Scientist: The target is the bacterial sulfur reduction protein DsrE: MSKAAFIILAAGDTHESLGRVVNAFMGALEYAKEGGGEARIIFDGAGTQAAAEFSKKDHKYNELFEKVRGQIDGACSYCAGAFEVTDKIKEANITLIDEFKGHPSFKKLIDDGYQVLVF

The starting design is a 91-residue minibinder: QDIAMNRFLAKAAQQMDTMVDEFKKKNGGELTKKDKKKVKKEQAKLAKKGAKELGLSKKEQKLFLKAVELMLAEGEPASVFRFRKKLKALQ

The predicted pose of the binder on its target:
């Protein structure tokens, strides 16, 4: 019933930004539980760097990343380029999203009935 | 397990999107019926390879290919999220 999009802007490279990414993953897991809600994860801005790093098997939170991978819709195509992580995102098999001038469409998310949570 | 399934679906989404982008570039932005058949054929090969790691039954492989077909018809980019949503609806 509840539908939420978890937009991750945090790079995950400091204690605070790591906490933001982990909390977003935990929220997505709660929403994705059976019969509950729907969770959709999108890496945007500096969060494209988090997608690249957390997808590496030697990252300390890679197991958590792989648990939430089922909820990952993708990463901003423009931002992946701007942060120079496009190839890493592709190597991680994470979809690059270009819905509006290289970016995810937040209007489409709202029109589709998602509550948008930003981390 | 679920992690292994997600990794498989991630590879499938990447292959599908890569092929679709390449075909659209050749066809001036459109995906032909022949192109869709070729995408589905390559996805079937991927599913057979994944059957060893995941223990996918023939029924599960058929459901996967149906999800591929539906996503191609909708014209939306593939993703793990979208694959799982389609598979859930088909089950």
């Amino acid at each position: 019933m509840s539908k939420a999009a978890f937009i991750i802007l945090a790079a995950g490279d400091t204690h605070e930004s790591l906490g933001r990414v982990v909390n977003a993953f935990m929220g997505a897991l709660e929403y994705a539980k059976e019969g509950g809600g729907e969770a959709r994860i999108i890496f945007d801005g500096a969060g494209t760097q988090a997608a690249a790093e957390f997808s590496k098997k030697d990252h300390k939170y890679n197991e958590l990343f792989e648990k939430v991978r089922g909820q990952i819709d993708g990463a901003c195509s423009y931002c992946a380029g701007a942060f120079e992580v496009t190839d890493k995102i592709k190597e991680a098999n994470i979809t690059l999203i270009d819905e509006f001038k290289g970016h995810p469409s937040f209007k489409k998310l709202i029109d589709d009935g998602y509550q948008v949570l930003v981390f | 397990q679920d992690i292994a399934m997600n990794r498989f679906l991630a590879k499938a989404a990447q292959q599908m999107d890569t092929m679709v982008d390449e075909f659209k570039k050749k066809n001036g932005g459109e995906l032909t019926k022949k192109d869709k058949k070729k995408v589905k054929k390559e996805q079937a090969k991927l599913a057979k390879k994944g059957a060893k790691e995941l223990g996918l039954s023939k029924k599960e492989q058929k459901l996967f290919l149906k999800a591929v077909e539906l996503m191609l018809a909708e014209g939306e980019p593939a993703s793990v999220f979208r694959f799982r949503k389609k598979l859930k609806a088909l089950q």

Where does it sit?

Colleague: On a polar patch that includes the target's helical stretch from Glu66 to Gln71, strand residues Glu38 to Arg40, and loop residues Asp73, Thr95 and Glu99. The binder presents helix 1, helix 4 and the loop before helix 4. Every structure and binding effect we discuss is computed, not measured.

Scientist: Take the binder's arginine 82 to glutamate and lysine 85 to leucine. Is binding up, down or flat?

Colleague: Predicted far down. On helix 4, Arg82 forms salt bridges with target Asp73 and Glu99, and Lys85 with Glu38. The variant has no reliable placement, but glutamate probably repels those acids, and leucine cannot pair with a charge.

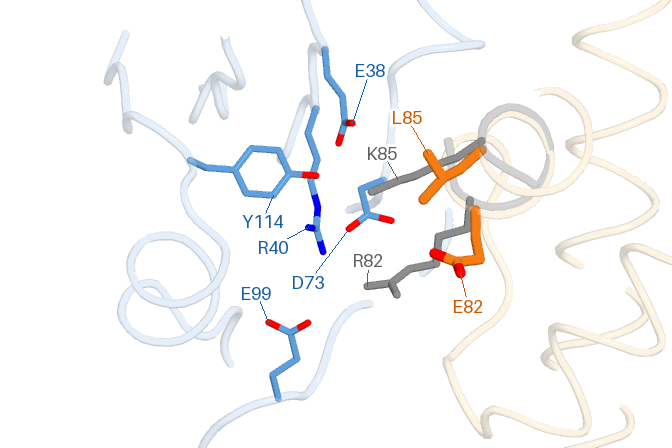
Arginine 82 to glutamate and lysine 85 to leucine overlaid on the starting pose, with old side chains gray, new ones orange, and target residues, including Glu38, Asp73 and Glu99, blue. The close-ups each come from a single predicted structure, whose polar contacts are dashed; some don't hold up in repeat predictions, and the text doesn't count them.

Scientist: Would lysine 11 to asparagine with valine 80 to leucine outcompete the parent, our best design so far?

Colleague: No, it is expected to lose badly. Lys11 on helix 1 only grazes target Asn93, while Val80 on helix 4 rests against Arg69 and Gly70. Leucine may crowd that spot, though its placement is uncertain.

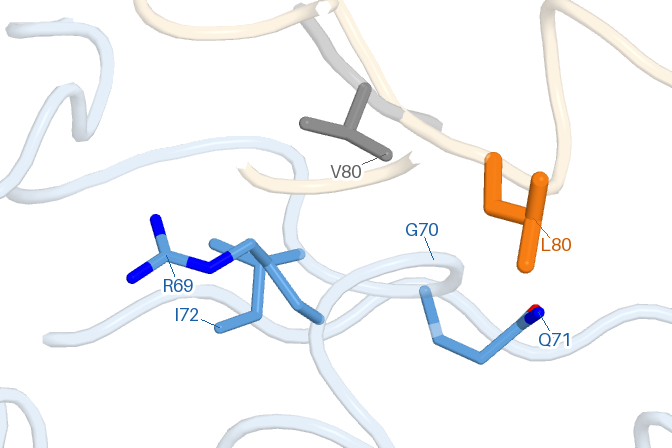
Valine 80 to leucine on the parent's pose, beside target Arg69 and Gly70.

Scientist: Alanine 10 to glutamine with glutamate 76 to lysine: keep or toss?

Colleague: Toss; modelled binding worsens greatly. Ala10 on helix 1 brushes target Arg69 and Asn93, and loop residue Glu76 brushes Lys108. No clear pose emerges; glutamine may lack room, or the lysines may repel.

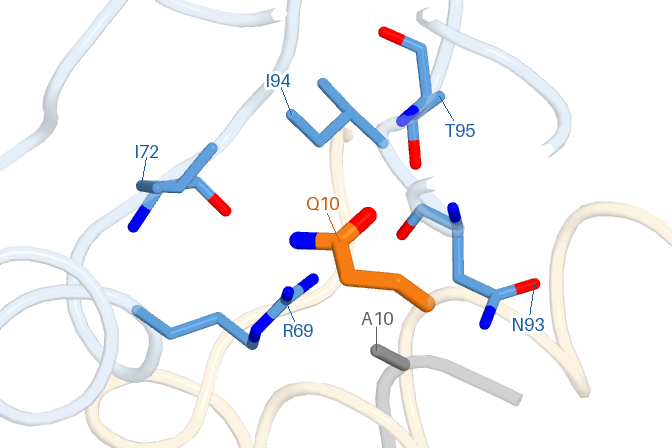
Alanine 10 to glutamine on the parent's pose, near target Arg69 and Asn93.

Scientist: Will the target be bound less tightly after alanine 13 to lysine and arginine 82 to glutamate?

Colleague: Yes, far less tightly, by prediction. Ala13 on helix 1 hardly reaches target Thr95. The docking is unresolved, but I suspect the charge reversal at 82, which again puts an acid among target acids.

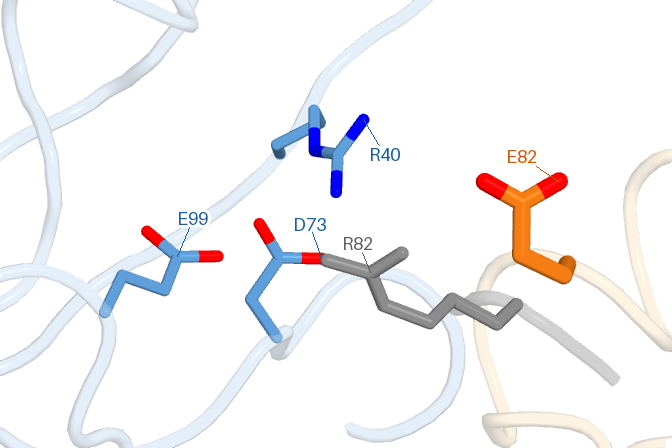
Arginine 82 to glutamate, with target Arg40, Asp73 and Glu99.

Scientist: Is binding gained or reduced with glutamate 76 to tryptophan and valine 80 to leucine?

Colleague: Computed binding is sharply reduced, with no settled pose. Tryptophan adds bulk where the loop skims target Lys108. Leucine recurs in a loss, which fits a poor shape match at target Gly70 without proving it.

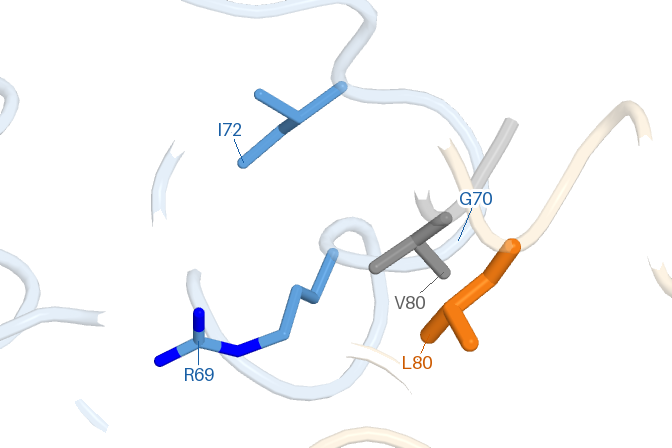
Valine 80 to leucine, with target Arg69, Gly70 and Ile72.

Scientist: I need a binder at least as good as the parent. Does proline 77 to methionine with arginine 84 to lysine clear that bar?

Colleague: No, it is predicted to fall far short. Pro77 lightly touches target Thr95 and may stiffen the binder's loop, while Arg84 on helix 4 lies against Gly70. Either role could suffer; the new arrangement is too uncertain to tell.

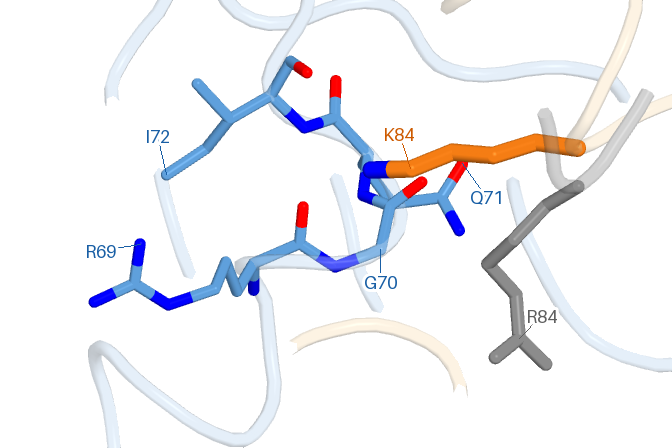
Arginine 84 to lysine on the parent's pose, near target Gly70 and Gln71.

Scientist: Up, down or flat after alanine 10 to glutamine and aspartate 17 to serine?

Colleague: Steeply down in the prediction, without a dependable pose. Asp17 on helix 1 only skirts target Thr95. Glutamine again replaces a small residue facing target Arg69, so crowding is plausible.

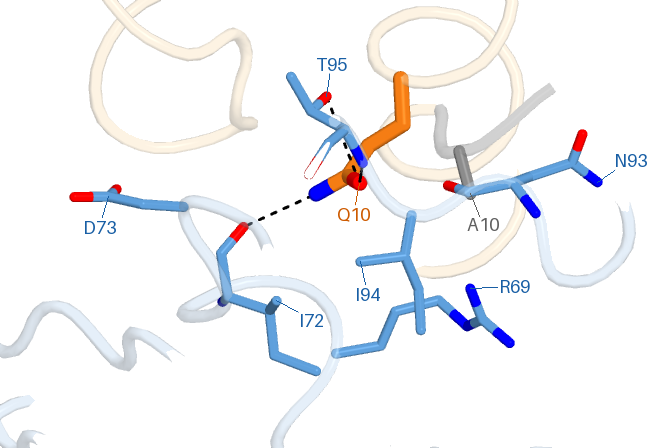
Alanine 10 to glutamine, with target Arg69, Asn93 and Thr95.

Scientist: Would isoleucine 3 to aspartate with arginine 82 to glutamine outcompete the parent?

Colleague: No, it is expected to lose. Ile3 on helix 1 leans on target Glu66, which would probably repel aspartate. The new contacts are unclear, but neutral glutamine cannot replace Arg82's salt bridges.

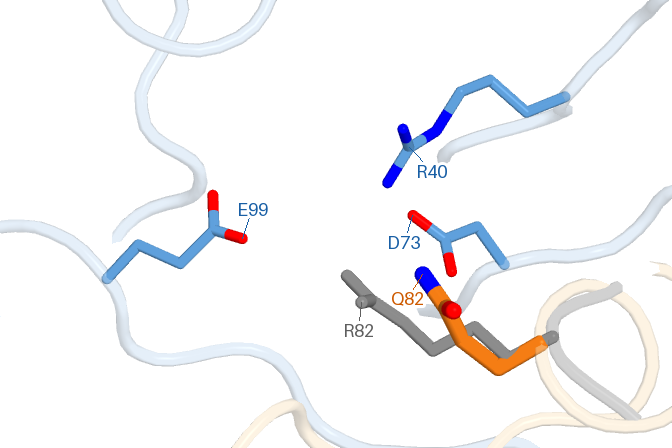
Arginine 82 to glutamine, with target Arg40, Asp73 and Glu99.

Scientist: Lysine 11 to proline with valine 80 to proline: keep or toss?

Colleague: Toss; predicted binding is much worse, and the pose is doubtful. Lys11 offers the target little, but proline within helix 1 could break its backbone hydrogen bonding. That cannot be separated from changing the packing against target Arg69 and Gly70.

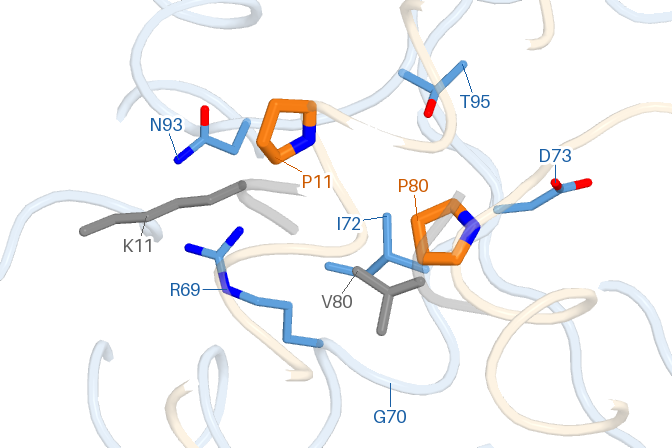
Valine 80 and lysine 11 each to proline, with target Arg69, Gly70 and Asn93.

Scientist: Will the target be held less tightly after glutamine 1 to asparagine and aspartate 17 to asparagine?

Colleague: No, far more tightly as modelled, and this variant becomes the parent. Position 1 has no lasting target contact before or after, and Asn17 grazes target Thr95 as aspartate does. Removing a negative charge near an acid-rich site may help, but the contacts don't explain the gain.

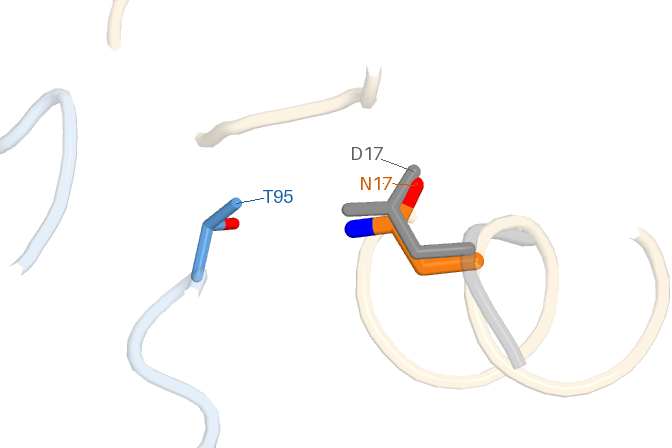
Aspartate 17 to asparagine, beside target Thr95.

Scientist: Is binding gained or reduced with arginine 7 to glutamate and phenylalanine 81 to arginine?

Colleague: Greatly reduced, the prediction says, with no trustworthy placement. Arg7 on helix 1 pairs with target Glu66, which glutamate should repel. Phe81 on helix 4 nestles against target Glu38, Ala39, Arg40, Gln71 and Asp73, and flexible arginine probably cannot replace its ring.

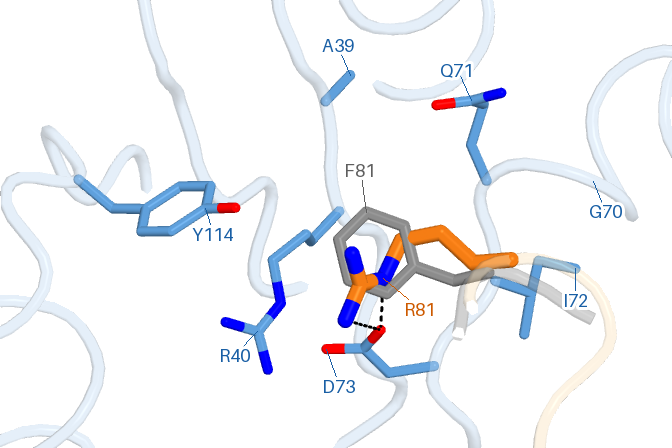
Phenylalanine 81 to arginine, with target Ala39, Arg40, Gln71 and Asp73.

Scientist: Is alanine 78 to threonine with lysine 85 to arginine at least as good as the parent?

Colleague: Yes, it roughly matches it in predicted binding, though the parent stays. Loop position 78 hydrogen-bonds to target Thr95 through its backbone, which threonine preserves. Arg85 keeps lysine's salt bridge to target Glu38 and hydrogen bond to Tyr114, loses the packing against Glu38, and sits near positive Arg40 instead of Lys3.

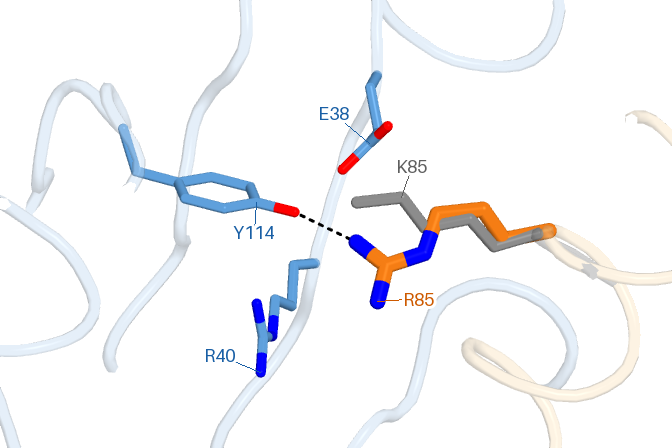
Lysine 85 to arginine, with target Glu38, Arg40 and Tyr114.

Scientist: Valine 80 to tyrosine and lysine 85 to threonine: up, down or flat?

Colleague: Computed binding is far down, and the fit is undetermined. Tyrosine may be too large against target Gly70, while threonine is uncharged and probably too short for Glu38 and Tyr114.

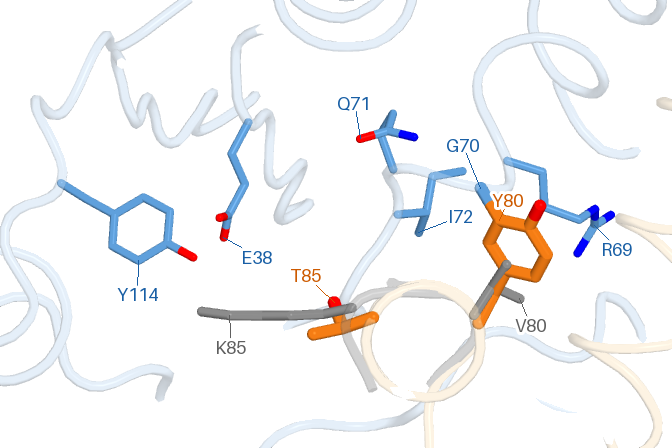
Valine 80 to tyrosine and lysine 85 to threonine, with target Glu38, Gly70 and Tyr114.

Scientist: Would serine 79 to threonine with phenylalanine 81 to arginine outcompete the parent?

Colleague: No, a heavy loss is predicted, with no firm pose. Loop residue Ser79 hydrogen-bonds to target Asp73. Threonine keeps a hydroxyl, so I suspect the arginine more, since it trades ring packing for a positive charge near target Arg40.

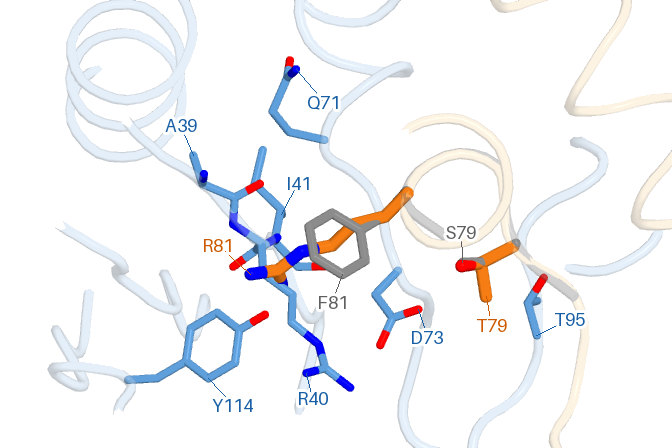
Phenylalanine 81 to arginine and serine 79 to threonine on the parent's pose, near target Arg40, Asp73 and Thr95.

Scientist: Phenylalanine 81 to arginine with arginine 84 to asparagine: keep or toss?

Colleague: Toss; expected binding worsens severely, and placement is again unreliable. Shorter asparagine may miss target Gly70, but the repeated losses with Arg81 point toward the missing ring.

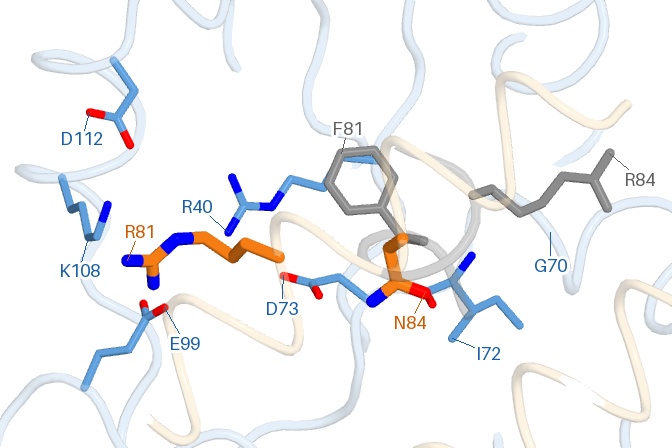
Phenylalanine 81 to arginine and arginine 84 to asparagine on the parent's pose, near target Arg40, Gly70 and Asp73.

Scientist: Will the target be bound less tightly after arginine 7 to histidine and phenylalanine 23 to leucine?

Colleague: No, more tightly by prediction, so both edits enter the parent. His7 still lies against target Glu66, with a hydrogen bond replacing the salt bridge. Position 23 on helix 1 has no consistent target contact either way, so the contacts leave the gain unexplained.

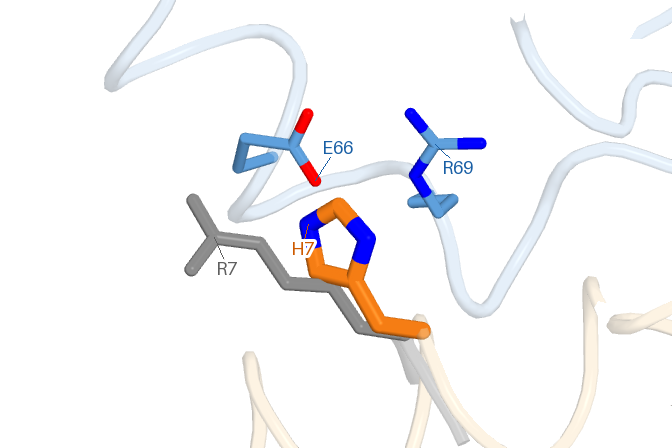
Arginine 7 to histidine, with target Glu66 and Arg69.

Scientist: Is binding gained or reduced with histidine 7 to arginine and asparagine 17 to aspartate?

Colleague: Strongly reduced, as modelled. Yet Arg7 regains its salt bridge to target Glu66, binder Asn6 gains a hydrogen bond to that residue's backbone, and position 17 still just brushes target Thr95. These contacts don't account for the loss; the restored negative charge might.

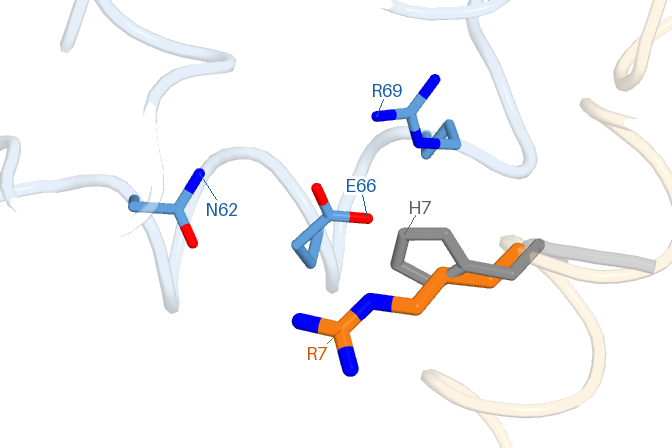
Histidine 7 to arginine, with target Asn62, Glu66 and Arg69.

Scientist: With the parent as the bar, does histidine 7 to arginine with valine 80 to proline clear it?

Colleague: Yes, it surpasses it in predicted binding and becomes the parent. Arg7 trades histidine's hydrogen bond for a salt bridge with target Glu66. Pro80 meets target Arg69 and Gly70, where the preceding parent's valine meets only Gly70. Binder Ile3 gains packing against target Lys67, and Asn6 bonds to the backbone of Glu66 and Lys67, while Ala10 loses its packing against Asn93.

Proline often suits the start of a helix, as here, so the double-proline variant's loss probably stems from position 11. Arg7 appearing in a winner also strengthens the suspicion against Asp17.

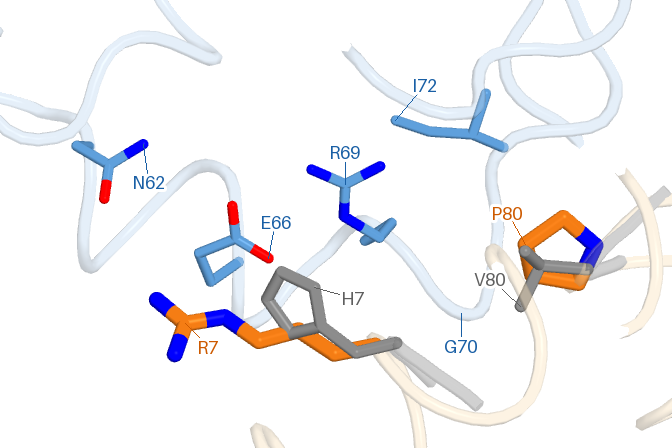
Histidine 7 to arginine and valine 80 to proline, with target Glu66, Arg69 and Gly70.

Scientist: Which design is best overall?

Colleague: That one, with far better predicted binding than the start. It carries glutamine 1 to asparagine, aspartate 17 to asparagine, phenylalanine 23 to leucine and valine 80 to proline: NDIAMNRFLAKAAQQMNTMVDELKKKNGGELTKKDKKKVKKEQAKLAKKGAKELGLSKKEQKLFLKAVELMLAEGEPASPFRFRKKLKALQ

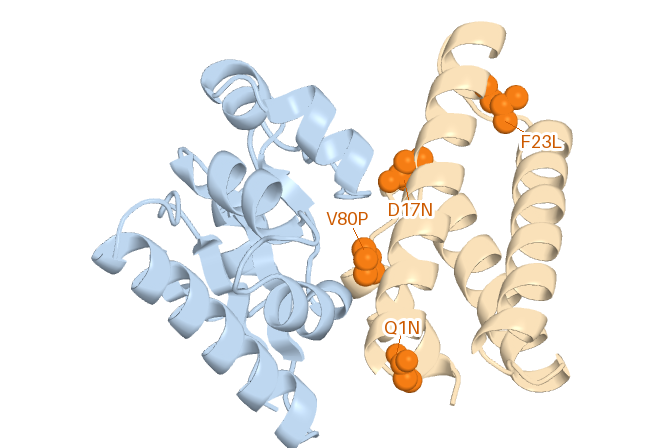
The final complex, with the target pale blue, the binder pale orange and side chains that differ from the start as orange spheres.

Scientist: What does this target want from a binder?

Colleague: The edits come in pairs, so individual preferences are inferred. On helix 4, the predictions favor compact proline or valine at 80, the ring of Phe81, Arg82 facing target Asp73 and Glu99, Arg84 against Gly70, and lysine or arginine at 85 reaching Glu38 and Tyr114. In the binder's loop, Ser79 bonds to target Asp73, and position 78 accepts alanine or threonine.

On helix 1, they favor Ile3, Asn6 and arginine or histidine at 7 around target Glu66, a small residue at 10, Gln14 reaching target Lys90's backbone, and asparagine over aspartate at 17. They disfavor acids facing the target's acids, larger side chains at 80, arginine at 81 and proline in the middle of helix 1.